Student: The target is a bacterial GST N-terminal domain-containing protein: MFRMLTLYYKQDCPFCRRVTAVIDRLQLQVELKDAGDEAVEAELVARGGKMLVPYLVDDNKNVEMYESDDIVAHLQANYGTASSTPSRPRISISDNVCVSCEG

The starting design is an antibody Fv: VH: QVQLVQSGAEVKKPGASVKVSCKAFGYTFTSGLIHWVRQAPGQGLEWVGWIRPSSGLTNYAQKFQGRVTMTRDTSISTAYMELSRLRSDDTAVYYCARRDSDAYYISIWGQGTMVTVSS VL: DIQMTQSPSSVSASVGDRVTIACRASESIIDLLNWYQQRPGKAPQLLIYASDHLESGVPSRFSGSGSGTDFTLTINSLQPEDFATYYCQQDLELPYTFGGGTKLEIK

Modelled complex:
Amino acid sequence: MFRMLTLYYKQDCPFCRRVTAVIDRLQLQVELKDAGDEAVEAELVARGGKMLVPYLVDDNKNVEMYESDDIVAHLQANYGTASSTPSRPRISISDNVCVSCEG
Amino acid sequence: QVQLVQSGAEVKKPGASVKVSCKAFGYTFTSGLIHWVRQAPGQGLEWVGWIRPSSGLTNYAQKFQGRVTMTRDTSISTAYMELSRLRSDDTAVYYCARRDSDAYYISIWGQGTMVTVSS
Amino acid sequence: DIQMTQSPSSVSASVGDRVTIACRASESIIDLLNWYQQRPGKAPQLLIYASDHLESGVPSRFSGSGSGTDFTLTINSLQPEDFATYYCQQDLELPYTFGGGTKLEIK
């Protein structure tokens, strides 16, 4: 069974590396989709409306979001295990372009 | 020119509240985050939290949870940080800082607001 | 929380010198480390993000390196305006945390 988490990313994007590092620290199973692939980029645009990474889809919580800051906050709040993770529910909405990922 | 301008210095008694403002110039205020970072005299930097002006979403360091409230008024491009139940170890310079969205990686800091808490 | 440790706490150097400042994270932060400069009486300013990426407008005499837990900031050909305190900051997870700072004094 897929975990209900998907991350659209690019290899040389520092913001994406931040998100994947948090995923690894939390030991989450996340489907990684490389938006360097033309088909994946088209899927990302169809889904989120922008050619931006990172973009998270969380089917468990029925949310999708751009912005590495929002994504990290969401993952720590909802999937943190032993850290000083906030327990308060939050709704994250973001809209973003990763300029450094284009270089 | 991108700039963040903060309200002036405040002197408060223990138990009071303070509200610091941070007005943005030269960019789309609803783009990115506003962070709040404080610096006690002679000390290092401590992250207080952030607000996303487009949505009003906030995230606070646990140390400040329950005492800090961050808000914004998008009609005047201004973010606010209110800290309640002040104590002497809240004496610090409070900075707002803009972290742009992942689209534009620019970091701009306000000039800082000194908050002094003394009896 | 991820603790950030800087060394040295202060350093004196001459104009034209090469200065290296160290920062260590208590846990791996991969390359997600920022460096800030704070001149006396001024707000901090971002110099370097993601360990080795210079912020726009920062002189090329500044460089960063490192990954995992050990990071360095290097200033080549030190200039009088580089007199400041330098802070590292982990950009991996909340709460963001800063190093204790390194004060650079120029003779």

How does it sit on the target?

Tutor: Every structure and outcome here comes from computation rather than experiment. H: and L: mark the binder's heavy and light chains, target residues have no prefix, and numbering is sequential along each chain.

The site is mostly helical. The heavy chain faces an acidic patch, where H:R52 forms a salt bridge with D70 and H:R99 with D69, while H:W50 rests on A73. The light chain faces a basic patch: L:D31 pairs with R17, L:E27 and L:E93 pair with R25, and the CDR-L3 backbone hydrogen-bonds to R18.

Student: In CDR-L3, what about D to N at position L:91, L to F at L:94 and P to I at L:95?

Tutor: This mutant scores below the starting design, which remains our reference, the best so far. L:D91 and L:L94 make backbone hydrogen bonds to R18 and Q76, respectively. Removing the nearby proline may reshape that backbone, but the mutant has no reliable pose and no substitution can be singled out.

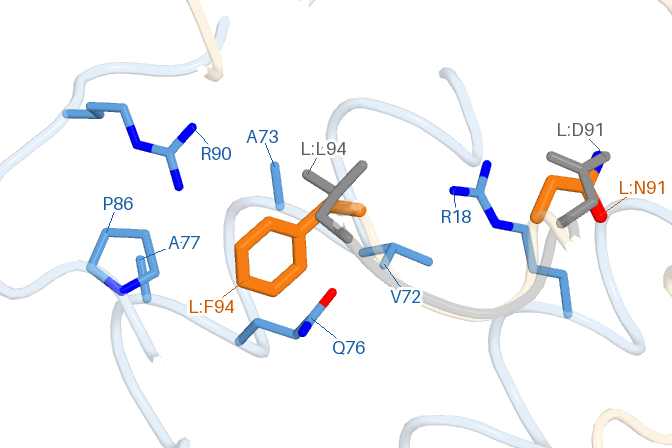
L to F at L:94 and D to N at L:91 are overlaid on the earlier pose near R18, A73 and Q76, with old side chains gray, new ones orange and target residues blue. Here and below, any dashes link polar atoms that lie close in one sampled model; a bond that most other predictions lack is treated as absent in the text.

Student: And L to P at position H:57, in CDR-H2?

Tutor: The predicted effect is negative. The leucine only grazes D70, so proline's restricted backbone may matter more than any lost contact. Where the mutant sits is uncertain.

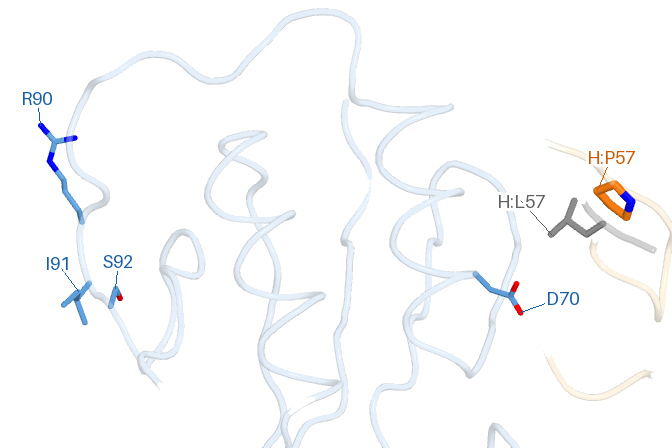
L to P at H:57 is shown with D70, R90 and I91.

Student: What about Y to T at position H:105, I to F at L:30 and L to I at L:94?

Tutor: The combination underperforms in silico. In the reference, H:Y105 brushes F15, L:I30 lies against R17 and L:L94 against A73. The new shapes may fit less well, but without a dependable pose the cause stays open.

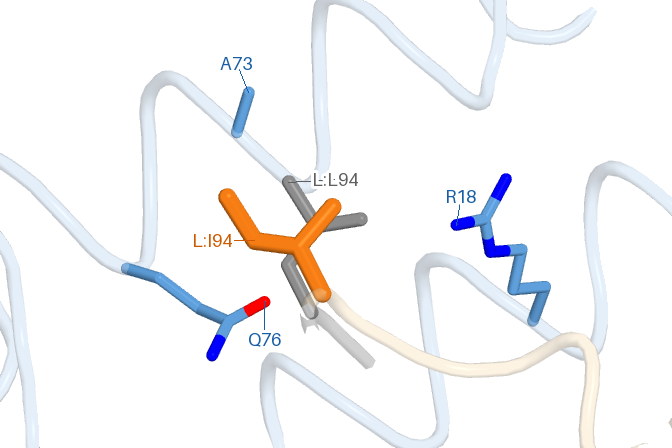
L to I at L:94 is overlaid on the earlier pose near A73 and Q76.

Student: E to P at position L:93, with Y to W at L:96?

Tutor: That scores below the reference. It removes the charge that pairs with R25 and the tyrosine that hydrogen-bonds to R18 and D69. Tryptophan is bulkier and lacks the hydroxyl, but the new contacts are unresolved and the substitutions cannot be separated.

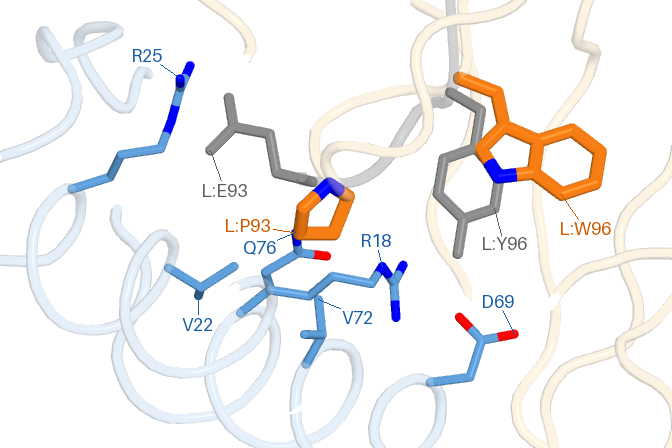
E to P at L:93 and Y to W at L:96 appear with R18, R25 and D69.

Student: S to Q at position H:101, with L to E at L:92?

Tutor: The predicted effect is strongly negative. H:S101 hardly reaches E67, whereas L:L92 nestles against V22 and R25. Putting a charge against valine could be costly, though that is an inference from paired changes with no trustworthy pose.

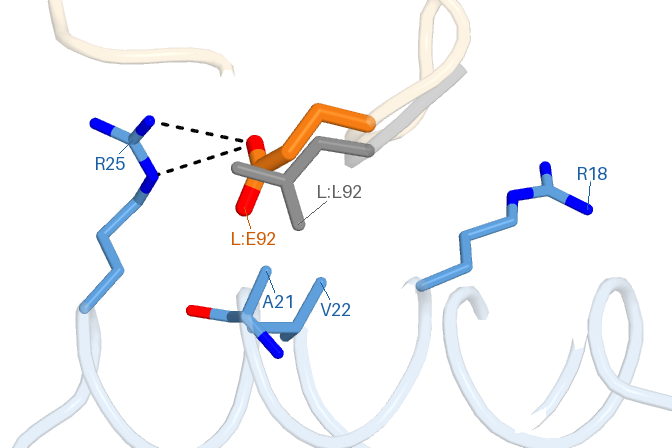
L to E at L:92 is shown with R18, V22 and R25.

Student: What does E to D at position L:93 do?

Tutor: It underperforms in silico. Glutamate forms a salt bridge with R25, and aspartate offers the same charge on a shorter arm. It may fit the loop or target surface less well, but the mutant cannot be placed reliably.

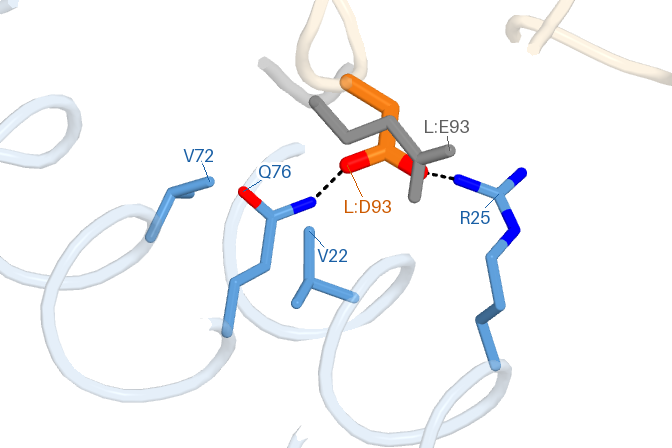
E to D at L:93 is shown with R25 and Q76.

Student: And D to Q at position L:91?

Tutor: It scores below the reference. L:D91 bonds to R18 through its backbone and lies near the like-charged D69. Glutamine removes that charge, but its extra length may crowd the site; its contacts are unknown.

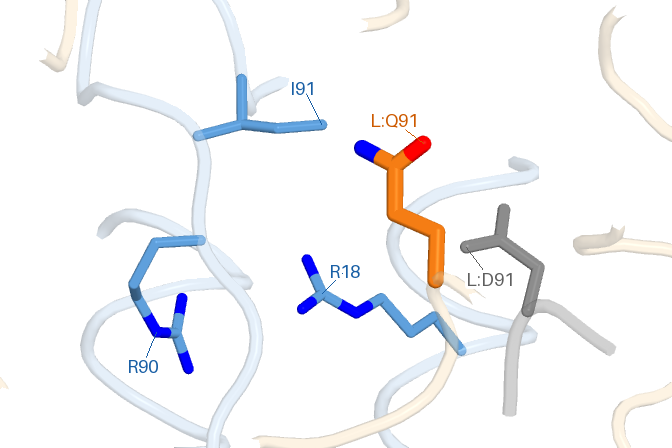
D to Q at L:91 appears with R18, R90 and I91.

Student: In CDR-H3, A to H at position H:103?

Tutor: The predicted effect is negative. The alanine has no persistent target contact and the mutant's placement is uncertain, so contacts do not explain this.

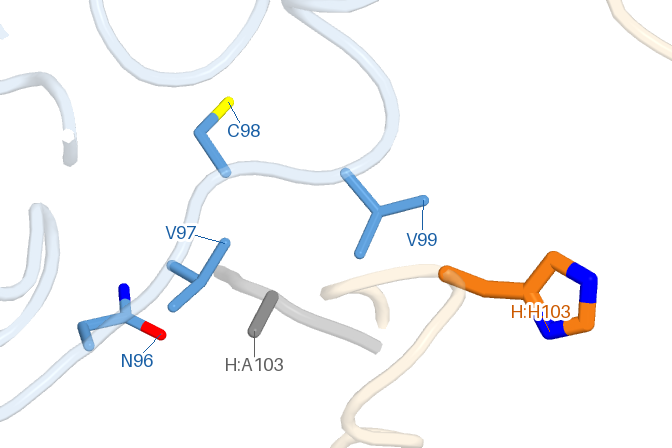
A to H at H:103 is overlaid on the earlier pose near N96, V97 and C98.

Student: What about A to Y at position H:103?

Tutor: This also underperforms in silico, again without a settled pose. A rigid aromatic ring may be hard to accommodate where the small alanine sits.

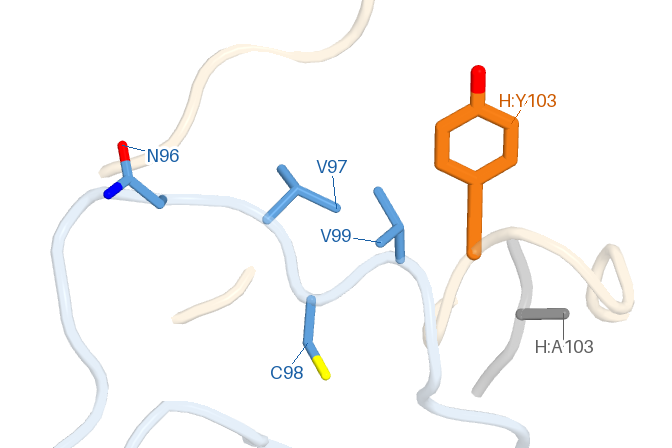
A to Y at H:103 is shown with N96, V97 and C98.

Student: R to K at position H:99, in the same loop?

Tutor: This outperforms the reference in silico and replaces it. Like arginine, lysine pairs with D69 while lying near the positive R18. The pose shifts and L:Y96 stops leaning on R18. Lysine's smaller charged group may suit the spot, but such similar contacts give no clear explanation.

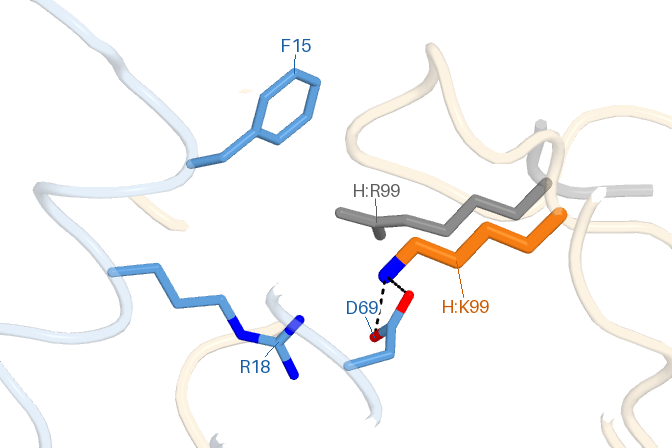
R to K at H:99 appears with F15, R18 and D69.

Student: W to E at position H:50, in CDR-H2?

Tutor: The predicted effect is neutral, so tryptophan stays. Glutamate only skims A73, where the ring rests firmly. Elsewhere, H:R52 loses its packing against E67, and H:D102 meets F15 but nears the like-charged E67. These changes may cancel.

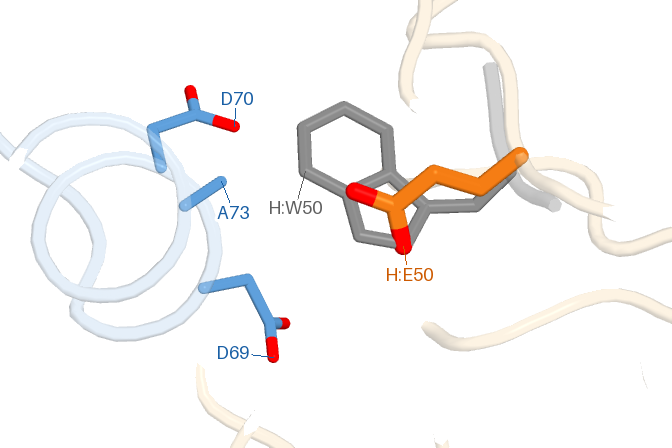
W to E at H:50 is shown with D69, D70 and A73.

Student: S to M at position H:101, Y to K at H:104 and E to D at L:93?

Tutor: This mutant scores far below the reference. H:Y104 covers P14 and F15, a nonpolar surface that probably suits lysine poorly, while H:S101 just brushes F15 and E67. The L:93 substitution is already unfavorable alone in the starting design. With no reliable pose, the loss cannot be apportioned.

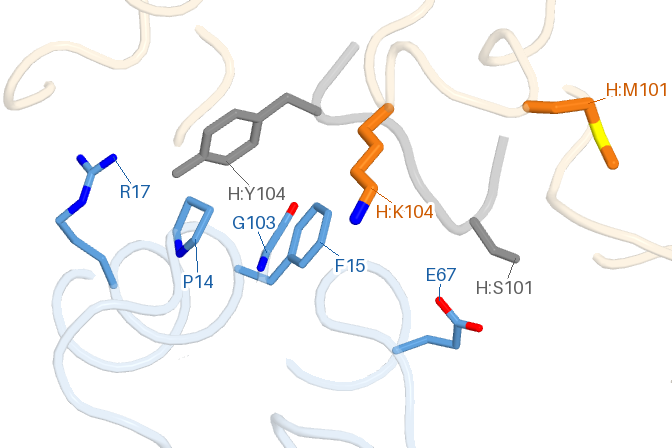
Y to K at H:104 and S to M at H:101 are overlaid on the earlier pose near P14, F15 and E67.

Student: K to R at position H:99, with S to D at H:101?

Tutor: The predicted effect is positive, and this becomes the reference. Arginine keeps the D69 salt bridge, and H:D101 makes fuller contact with E67 than serine does. This mutant differs from the start only at H:101, so aspartate earns the gain over that design. Closer packing may outweigh the repulsion expected between the acids.

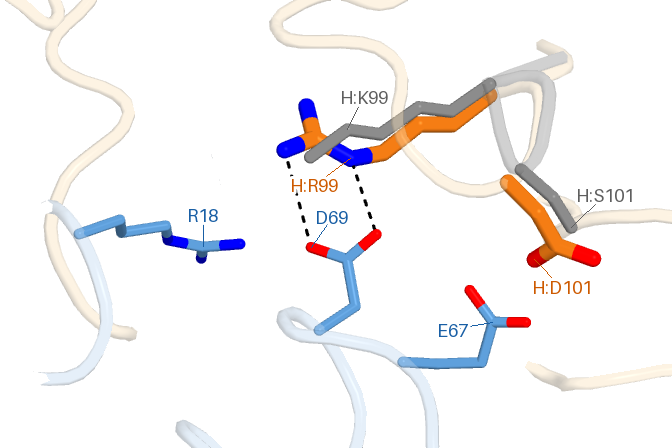
K to R at H:99 and S to D at H:101 appear with R18, E67 and D69.

Student: A to Q at position H:103, Y to M at H:104 and, in CDR-L1, L to F at L:32?

Tutor: Together they score above the reference, and all are carried forward. H:M104 keeps P14 and F15 and also reaches R18. L:F32 lies against R17 as well as R18, while H:Q103, like the alanine, merely grazes F15. Flexible methionine and a flat aromatic ring plausibly fit well along arginine side chains, though neither can be credited alone.

Elsewhere, H:W50 gains contact with D69, H:L57 with D70, and the L:S28 backbone with R25. H:R99 no longer sits near R18 or packs against D69, and L:I30 leaves R17.

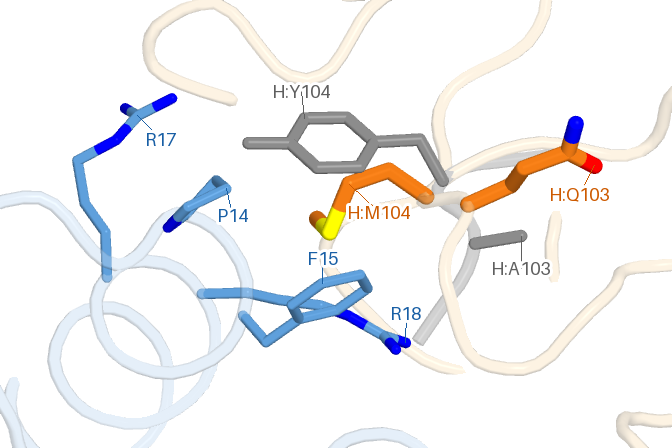
Y to M at H:104 and A to Q at H:103 are shown with P14, F15 and R18.

Student: R to Y at position H:99, D to E at H:102 and S to E at L:28?

Tutor: This underperforms by a wide margin in silico. Tyrosine scarcely meets D69 and cannot form arginine's salt bridge. H:E102 loses a faint F15 contact, while L:E28 keeps the backbone bond to R25. Losing the positive charge beside the acidic patch is a plausible cause, but it is not isolated.

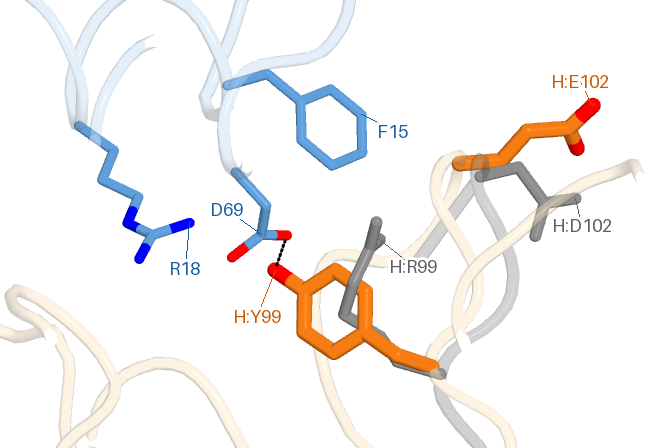
R to Y at H:99 and D to E at H:102 appear with F15, R18 and D69.

Student: L to F at position H:57?

Tutor: It scores about level with the reference, so leucine stays. The ring touches D70 more lightly than leucine does, and L:L94 loses contact with V72. Extra bulk seems to add nothing here.

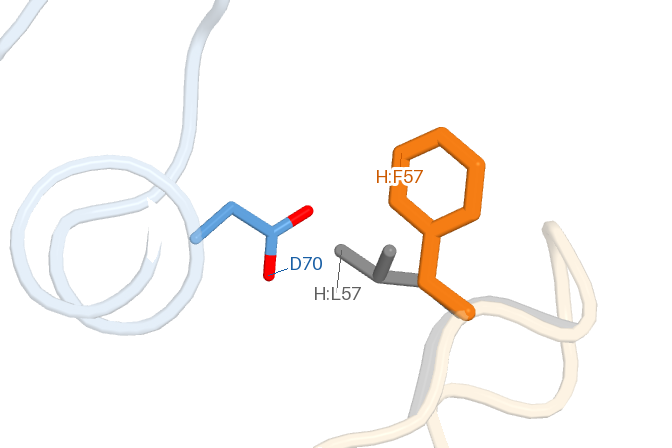
L to F at H:57 is shown near D70, with the old binder overlaid on the new pose.

Student: E to P at position L:93, by itself?

Tutor: It outperforms the reference in silico and is kept. Proline gives up the salt bridge but still rests against R25. H:R52 gains a salt bridge with E67, H:D101 is no longer near that acid, H:R99 meets F15 and L:F32 reaches A21. The H:R99 bridge to D69 and the L:S28 bond to R25 disappear.

Proline may stiffen CDR-L3 in a useful shape. Its earlier pairing with Y to W at L:96 could therefore suffer from the tryptophan or from the different background.

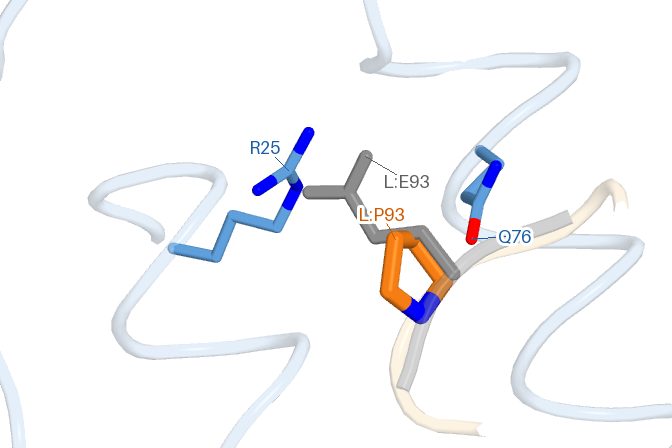
E to P at L:93 is shown near R25 and Q76, with the old binder overlaid on the new pose.

Student: D to S at position L:91?

Tutor: The predicted effect is neutral, and aspartate stays. Serine keeps the backbone hydrogen bond to R18. Taken with the glutamine result, this suggests that compact size matters more here than charge.

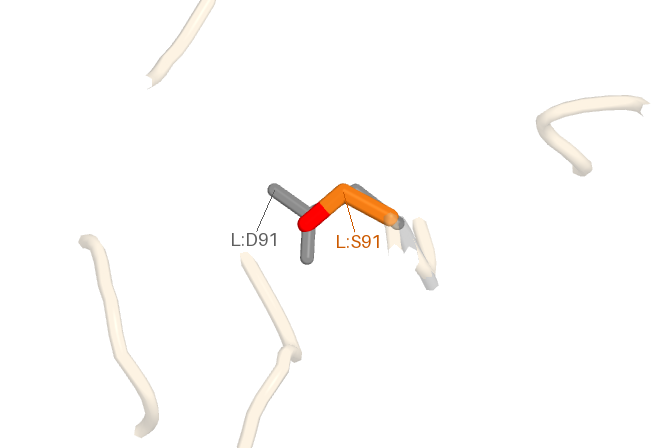
D to S at L:91 is shown with no target residue close enough to draw.

Student: Which design is best overall?

Tutor: The reference that carries L:P93, which scores far above the start and has a confidently predicted interface: VH: QVQLVQSGAEVKKPGASVKVSCKAFGYTFTSGLIHWVRQAPGQGLEWVGWIRPSSGLTNYAQKFQGRVTMTRDTSISTAYMELSRLRSDDTAVYYCARRDDDQMYISIWGQGTMVTVSS VL: DIQMTQSPSSVSASVGDRVTIACRASESIIDFLNWYQQRPGKAPQLLIYASDHLESGVPSRFSGSGSGTDFTLTINSLQPEDFATYYCQQDLPLPYTFGGGTKLEIK

It differs from the start by H:D101, H:Q103, H:M104, L:F32 and L:P93.

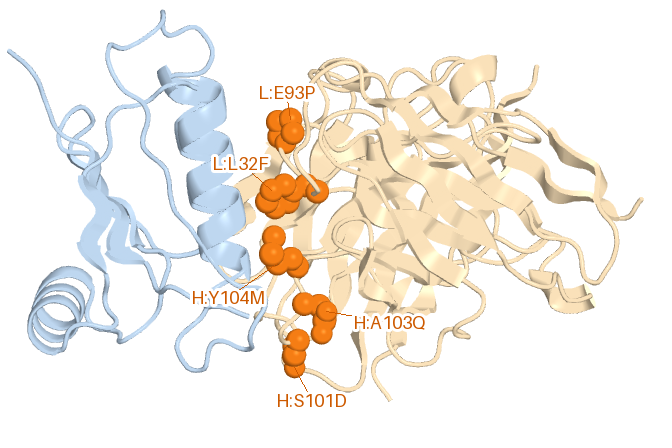
The whole final complex shows the target in pale blue, the binder in pale orange and side chains that differ from the start as orange spheres.

Student: So what does this target want from a binder?

Tutor: The predictions favor complementary charges at each patch: H:R52 against E67 and D70, L:D31 against R17, and L:E27 against R25. They also favor nonpolar packing, with methionine at H:104 over P14, F15 and R18, and an aromatic ring at L:32 along R17, R18 and A21. At H:99 they support a long, positive side chain, even though its D69 salt bridge is dispensable, and at H:101 an aspartate.

In CDR-L3, they favor preserving the backbone bonds to R18 and Q76, with a compact residue at L:91, leucines at L:92 and L:94, and proline at L:93. They disfavor proline at H:57, aromatic rings at H:103, glutamine at L:91 and aspartate at L:93. Charges at L:92 or H:104 and tyrosine at H:99 also look worth avoiding, though that evidence comes only from combined substitutions.